# Changing a minibinder against an ANTAR domain protein

The target is an ANTAR domain-containing protein from unclassified Nocardioides.

Target sequence: MTTQQRSTTVAPGGSAAVLADLAHAQQRIAQLTEALDTRGVIGRAQGIIMERYEVDEGQALEVLKRVSSQSDIPLRDIAAHLVETRRLPK

Starting binder: MKKSKKKRKRIIEILIIILILLEIIAVTKDPKRKAKIGKELLEEVKELKKKSSNSREARELYKILKHVYKRNGPEPVKQALKILKS

Folding the sequences together gives this model.
Amino acid sequence: MTTQQRSTTVAPGGSAAVLADLAHAQQRIAQLTEALDTRGVIGRAQGIIMERYEVDEGQALEVLKRVSSQSDIPLRDIAAHLVETRRLPK
Amino acid sequence: MKKSKKKRKRIIEILIIILILLEIIAVTKDPKRKAKIGKELLEEVKELKKKSSNSREARELYKILKHVYKRNGPEPVKQALKILKS
């Protein structure tokens, strides 16, 4: 019964609530950061395809989506691989 | 070992590039551009075959190519299928 009573436990509405709020905010920041990174890497992959093969933005996105569907690899991972290699045949 | 992990990552990268080139060929109308992209496709397929120590990846790509382009694939796709099957 006393395993939680170690002086580090402040009033329930104080320390515990603040820690929970911080954890939720940190989780939300991580989610938003990941979403921004994903959008950025897809955009960079689109740019590589557009420049190299003279297709428009929509065509480049469709290429990535179809590759993702055919390979069963998530779209962001397809884009990341392309950006990470920084190579498309010339 | 670390070598086999690095090799598999390289094979996956090549597979992704090949799939991208296939889809770009599908949306390219200019015959000159299509032929150039087809030549790039063949170079990557040859690289895949050369680096594949496990024919499973090559077999999976062959299956994808055959399914998607089974009727009237461009000449470079037909050549790629031939390379992967051999």

All structures and binding effects described here are computed, and none has been measured.

## Helix 1 and its neighbours

What happens if the starting binder, our template for now, receives R10Y/I16H/L19Y in helix 1? This is expected to hurt badly, and the variant cannot be placed on the target with confidence. In the template, I16 rests against the target's I78 and H81, and L19 against its V67. A polar histidine and a bulky tyrosine may suit those greasy spots poorly, though the round cannot separate the three changes.

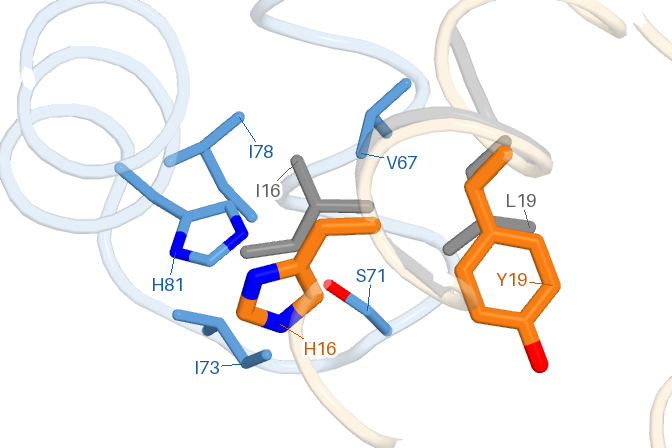
I16H and L19Y near the target's V67, I78 and H81, with old side chains gray, new ones orange and target residues blue. In every panel, a dashed line is a polar contact in that particular model; a bond that most other predictions lack is treated as absent in the text.

What about leucines in helices 1 and 2, K9L/R10L/I37L? Little difference is expected, so the template stays. The binder gives up K9's salt bridge to the target's E84, but also removes R10's positive charge from beside the target's R87, and these effects may cancel. L37 lies against the target's Y53 just as isoleucine did.

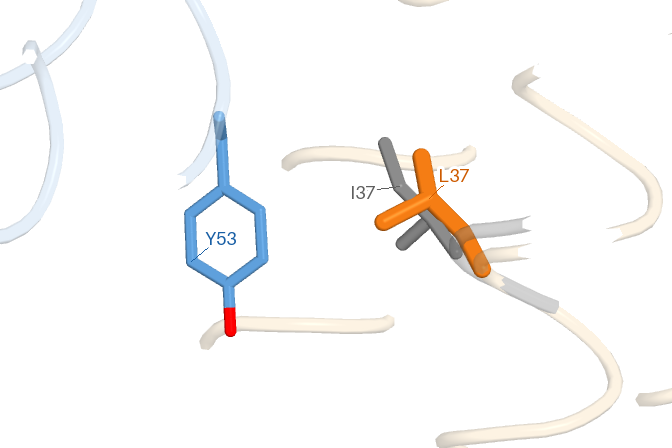
I37L beside the target's Y53.

Does E44A, alone in helix 2, matter? It is expected neither to help nor to hurt, and E44 is kept. In this template, neither glutamate nor alanine holds a lasting contact with the target, so there is apparently little to lose.

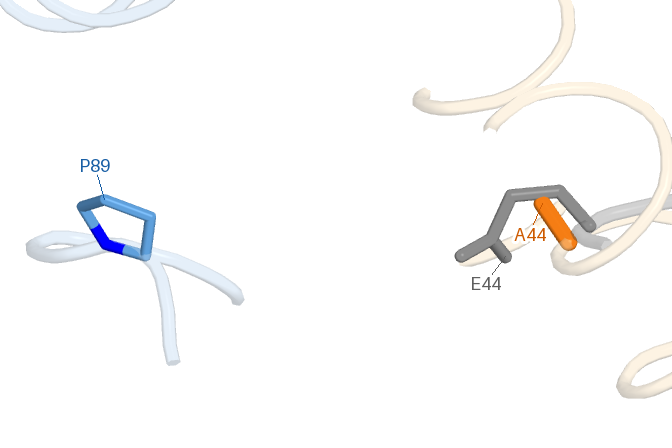
E44A near the target's P89.

How does L21F/E23Q/I24V fare in the middle of helix 1? It is expected to hurt a great deal. L21 sat against the target's Y53, which F21 only grazes, and the smaller V24 keeps the target's Y53 and V63 but no longer reaches I49. Q23 adds a hydrogen bond to the target's Q70, while the binder's E40 loses one to Y53. A disturbed fit around that tyrosine is a plausible cause.

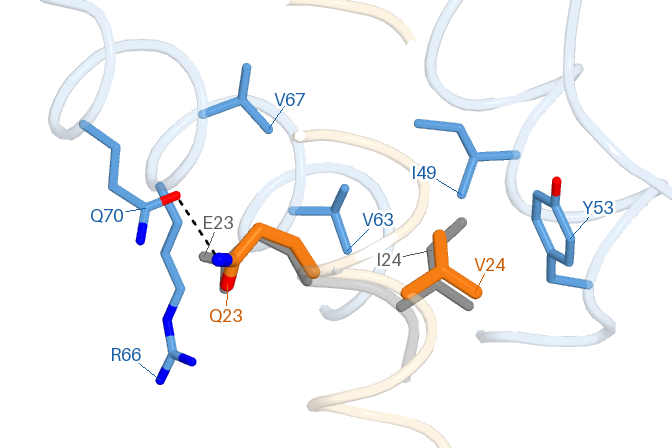
E23Q and I24V among the target's I49, Y53, V63, R66, V67 and Q70.

And if the glutamine comes with other partners, in K9E/E13M/E23Q? This is expected to hurt. Reversing the charge at binder position 9 removes the salt bridge to the target's E84, and M13 leans on the target's H81 where E13 met T85. Q23 again bonds to the target's Q70 but leaves V67, and the binder's I37 comes away from Y53. Any of these shifts could contribute.

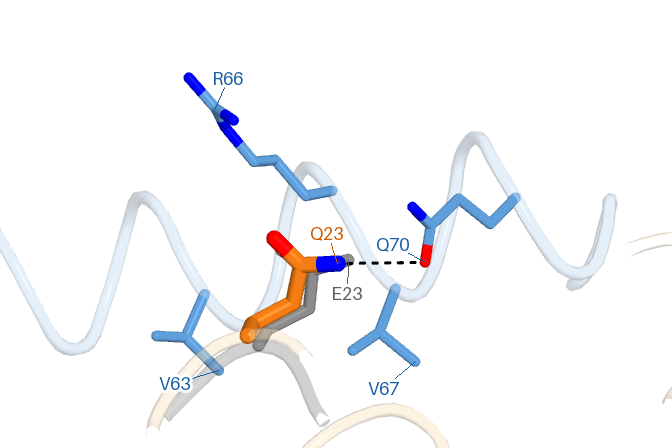
E23Q with the target's V63, R66, V67 and Q70.

## Helices 2 and 3

What follows from R33K/I37S in helix 2, together with V68A in helix 3? The set is expected to hurt severely, and no reliable bound arrangement emerges. The binder's R33 and V68 hardly met the target, whereas I37 lay against its Y53. Serine is the natural suspect, since it offers that ring little nonpolar surface, unlike the leucine tolerated earlier.

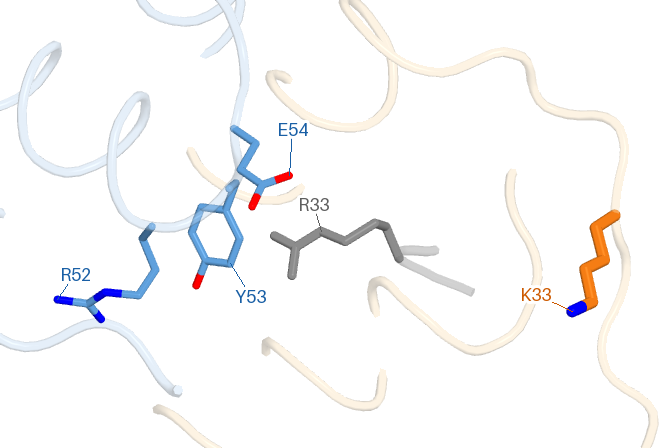
R33K near the target's R52, Y53 and E54, with the variant laid onto the earlier design's pose.

What if the same helices carry R33I/I64R/V68I instead? This is expected to help, and the variant becomes the template. R33 only brushed the target's Y53 and E54, but I33 settles against both. R64 now lies along the target's Q70, which I64 scarcely reached, while I68 makes no stable contact. The binder's E40 also closes onto Y53, and its K36 hydrogen-bonds to the target's R52 backbone. Fuller cover of the tyrosine may explain the gain, although no change is tested alone.

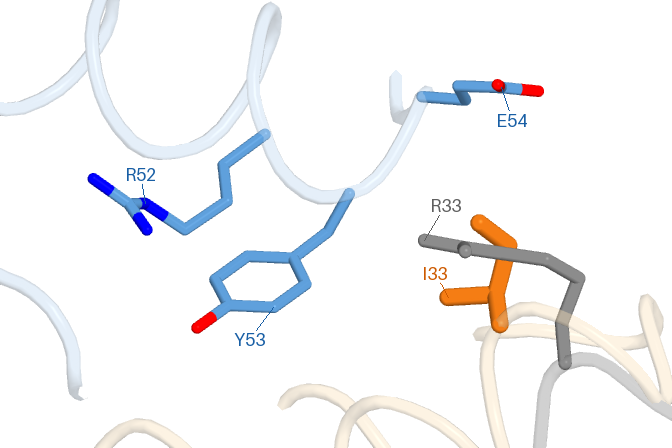
R33I beside the target's R52, Y53 and E54.

## The target-facing side of helix 1

Back in helix 1, what comes of R10E/I20T/I24V? These changes are also expected to help, and all three enter the template. E10 has no steady partner here, but it removes a positive charge near the target's R87, and the binder's E44 now forms a salt bridge with that arginine. T20 touches the target's I49 where I20 met V67 and L82, and V24 again keeps Y53 and V63 while releasing I49. The smaller pair may let the helix seat differently. Valine also appeared in a losing round, so its company seems to matter.

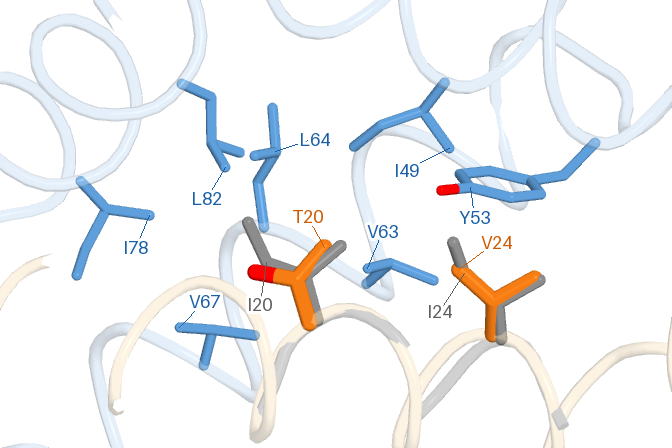
I20T and I24V among the target's I49, Y53, V63, V67, I78 and L82.

Where does I14L/E23Q/N54H, whose third change lies in a binder loop, leave us? No real effect is expected, and the template stands. L14 leans on the target's R87 as I14 did, and binder position 54 stays free of steady contacts. In this template E23 has a salt bridge to the target's R66 and a hydrogen bond to Q70. Glutamine loses the bridge but keeps the hydrogen bond and the packing, which suggests that the charge is dispensable.

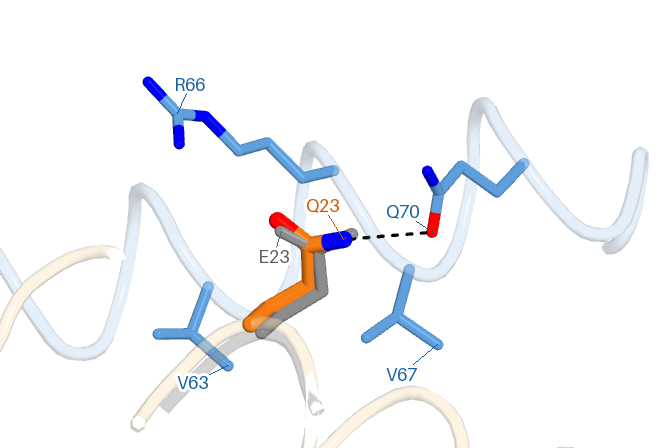
E23Q facing the target's V63, R66, V67 and Q70.

What does I16L/I17T/E23Y do along the same helix? It is expected to hurt heavily. I16 fitted against the target's I73, I78 and H81, of which leucine keeps only H81. T17 loses isoleucine's hold on the target's R87 and L88. Y23 covers much the same surface as glutamate, but without the polar bonds to R66 and Q70. The binder's E40 also parts from the target's Y53, so the damage appears widely spread.

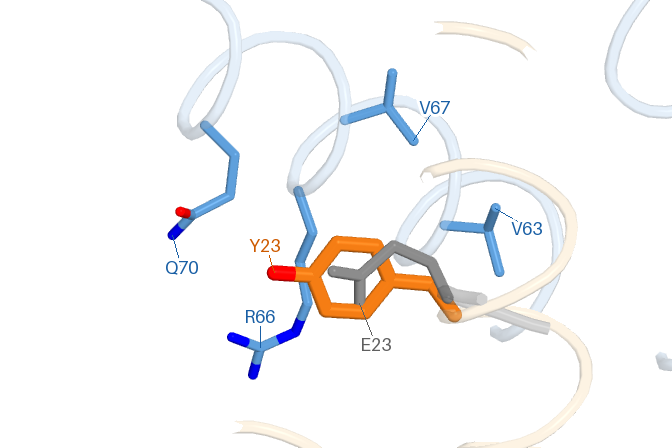
E23Y against the target's V63, R66, V67 and Q70.

Now keep I16 and try I17E/E23Y/P74N: what then? Again the changes are expected to hurt greatly. E17 hydrogen-bonds to the target's H81 but abandons R87 and L88, and Y23 once more lacks the polar bonds. The binder's loop residue P74 only skimmed the target's Q70, and asparagine finds no lasting partner. Both tyrosine rounds also put a polar residue at binder position 17, so we cannot tell which costs more.

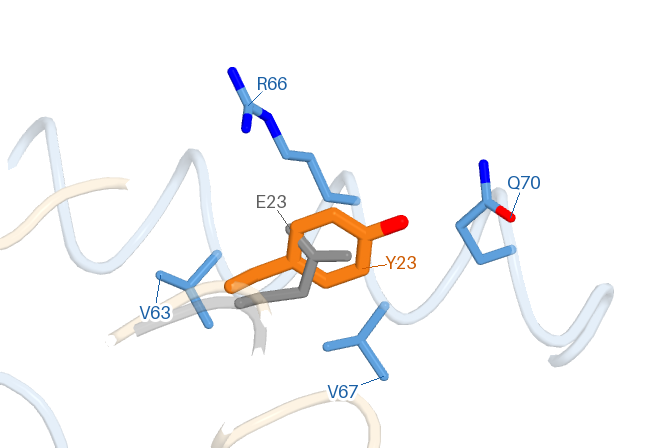
E23Y and the target's V63, R66, V67 and Q70.

How about E13D/L21F in helix 1 with K78G in helix 4? The combination is expected to hurt, despite some new contacts. D13 hydrogen-bonds to the target's H81, which E13 hardly reached, and F21 adds the target's L88 to Y53. However, G78 gives up lysine's contact with the target's Q70, the binder's E23 loses its bond to Q70, and its E40 no longer packs against Y53. Glycine also tends to destabilize helices, which could add to the cost.

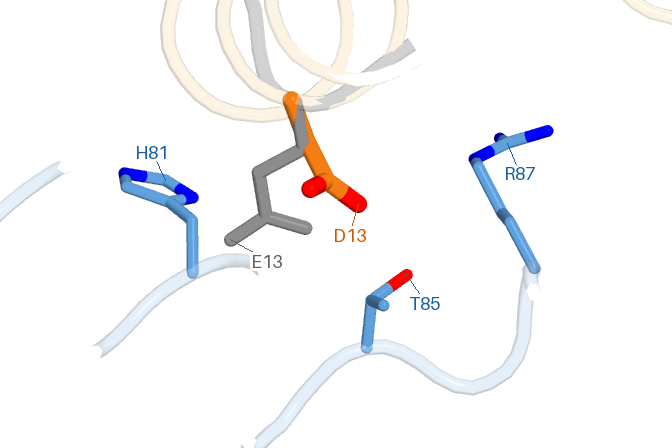
E13D near the target's H81, T85 and R87.

## Binder positions 23 and 40

What is the effect of L19M/E23K/E40D, spanning helices 1 and 2? It is expected to hurt by a wide margin. M19 keeps leucine's contact with the target's V67 and adds S71. K23 still bonds to the target's Q70, but it leaves V67 and puts a positive charge where glutamate paired with R66, a likely source of repulsion. D40 retains the salt bridge to the target's R52 and the hydrogen bond to Y53, yet lacks glutamate's packing against the ring.

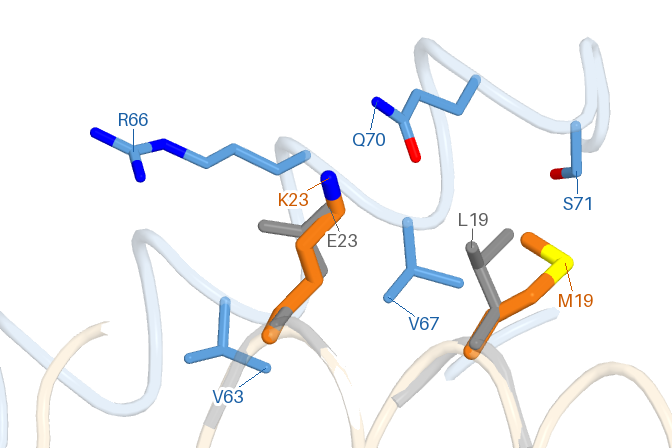
E23K and L19M by the target's V63, R66, V67, Q70 and S71.

Does E23Q/I33M/E40D behave any differently? This too is expected to hurt, though less sharply. M33 preserves isoleucine's contacts with the target's Y53 and E54, but Q23 has no polar bond to R66 or Q70 this time. D40 leaves the target's R52 and Y53 for P89, and the binder's E44 loses its bridge to R87. Since glutamine was tolerated in this template before, suspicion falls on the shortened acid at position 40, without proof.

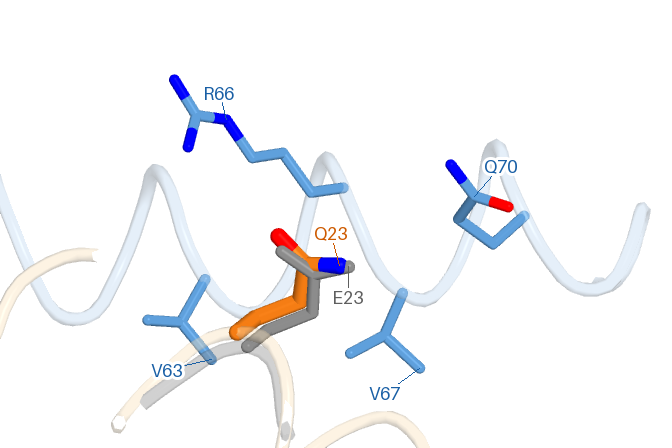
E23Q alongside the target's V63, R66, V67 and Q70.

## The rim of the interface

What if an acid farther along helix 2 is shortened, with E47D alone? This is expected to help, and it joins the template. E47 made only glancing contact with the target's R87, whereas D47 forms a salt bridge with it. The binder's K51 also comes near that arginine, but the like charges do not erase the gain. Here the credit belongs to a single change, probably because aspartate positions its carboxylate better.

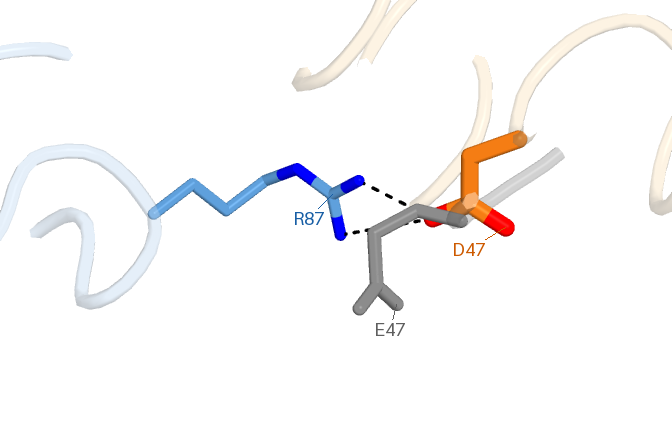
E47D beside the target's R87.

And what of L15E/A26K/H67R, in helices 1 and 3? The result is expected to be about even, so the template is retained. Binder positions 15 and 67 have no steady target contact before or after. K26 brings a positive charge near the target's R66, where alanine had no partner, and the binder's R64 loses a hydrogen bond to the target's Q70 backbone. Neither drawback seems to weigh much.

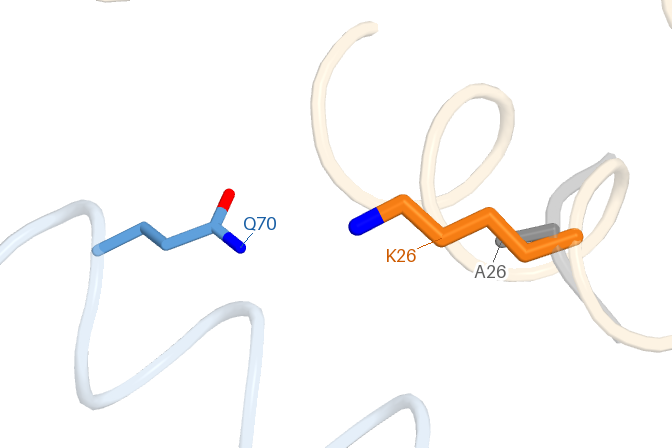
A26K near the target's Q70.

## The whole interface

The best design carries R10E/I20T/I24V/R33I/E47D/I64R/V68I. It is predicted to bind far better than the starting binder, and its modelled interface is a confident one.

Final binder: MKKSKKKRKEIIEILIIILTLLEVIAVTKDPKIKAKIGKELLEEVKDLKKKSSNSREARELYKRLKHIYKRNGPEPVKQALKILKS

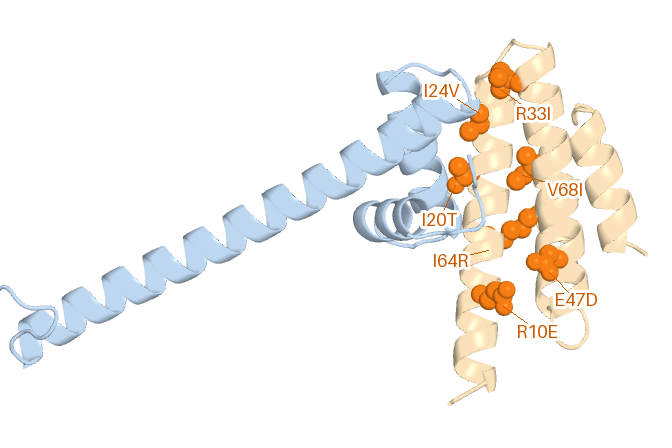
The final complex, with the target pale blue, the binder pale orange and side chains that differ from the start as orange spheres.

So what does this target want? The predictions favor an aliphatic face on binder helix 1: I16 against the target's I73, I78 and H81, I17 against R87 and L88, L19 against V67 and S71, and V24 against V63. They also favor surrounding the target's Y53 with the binder's L21, V24, I33 and I37, with leucine an acceptable alternative at 37.

Among polar contacts, they favor glutamate at binder position 40, long enough to lie against the target's Y53 while bonding to it and to R52. The target's Q70 takes hydrogen bonds from the binder's E23, where glutamine can serve, and through its backbone from the binder's R64. The target's R87 calls for acids: the binder's E10, E44 and D47 all form salt bridges with it in the final model, and D47 has the clearest support.

The predictions argue against polar residues at binder positions 16, 17 and 37, aromatic rings at 19, 21 and 23, lysine at 23 and aspartate at 40. Each was tried only alongside other changes, so these warnings remain inferences.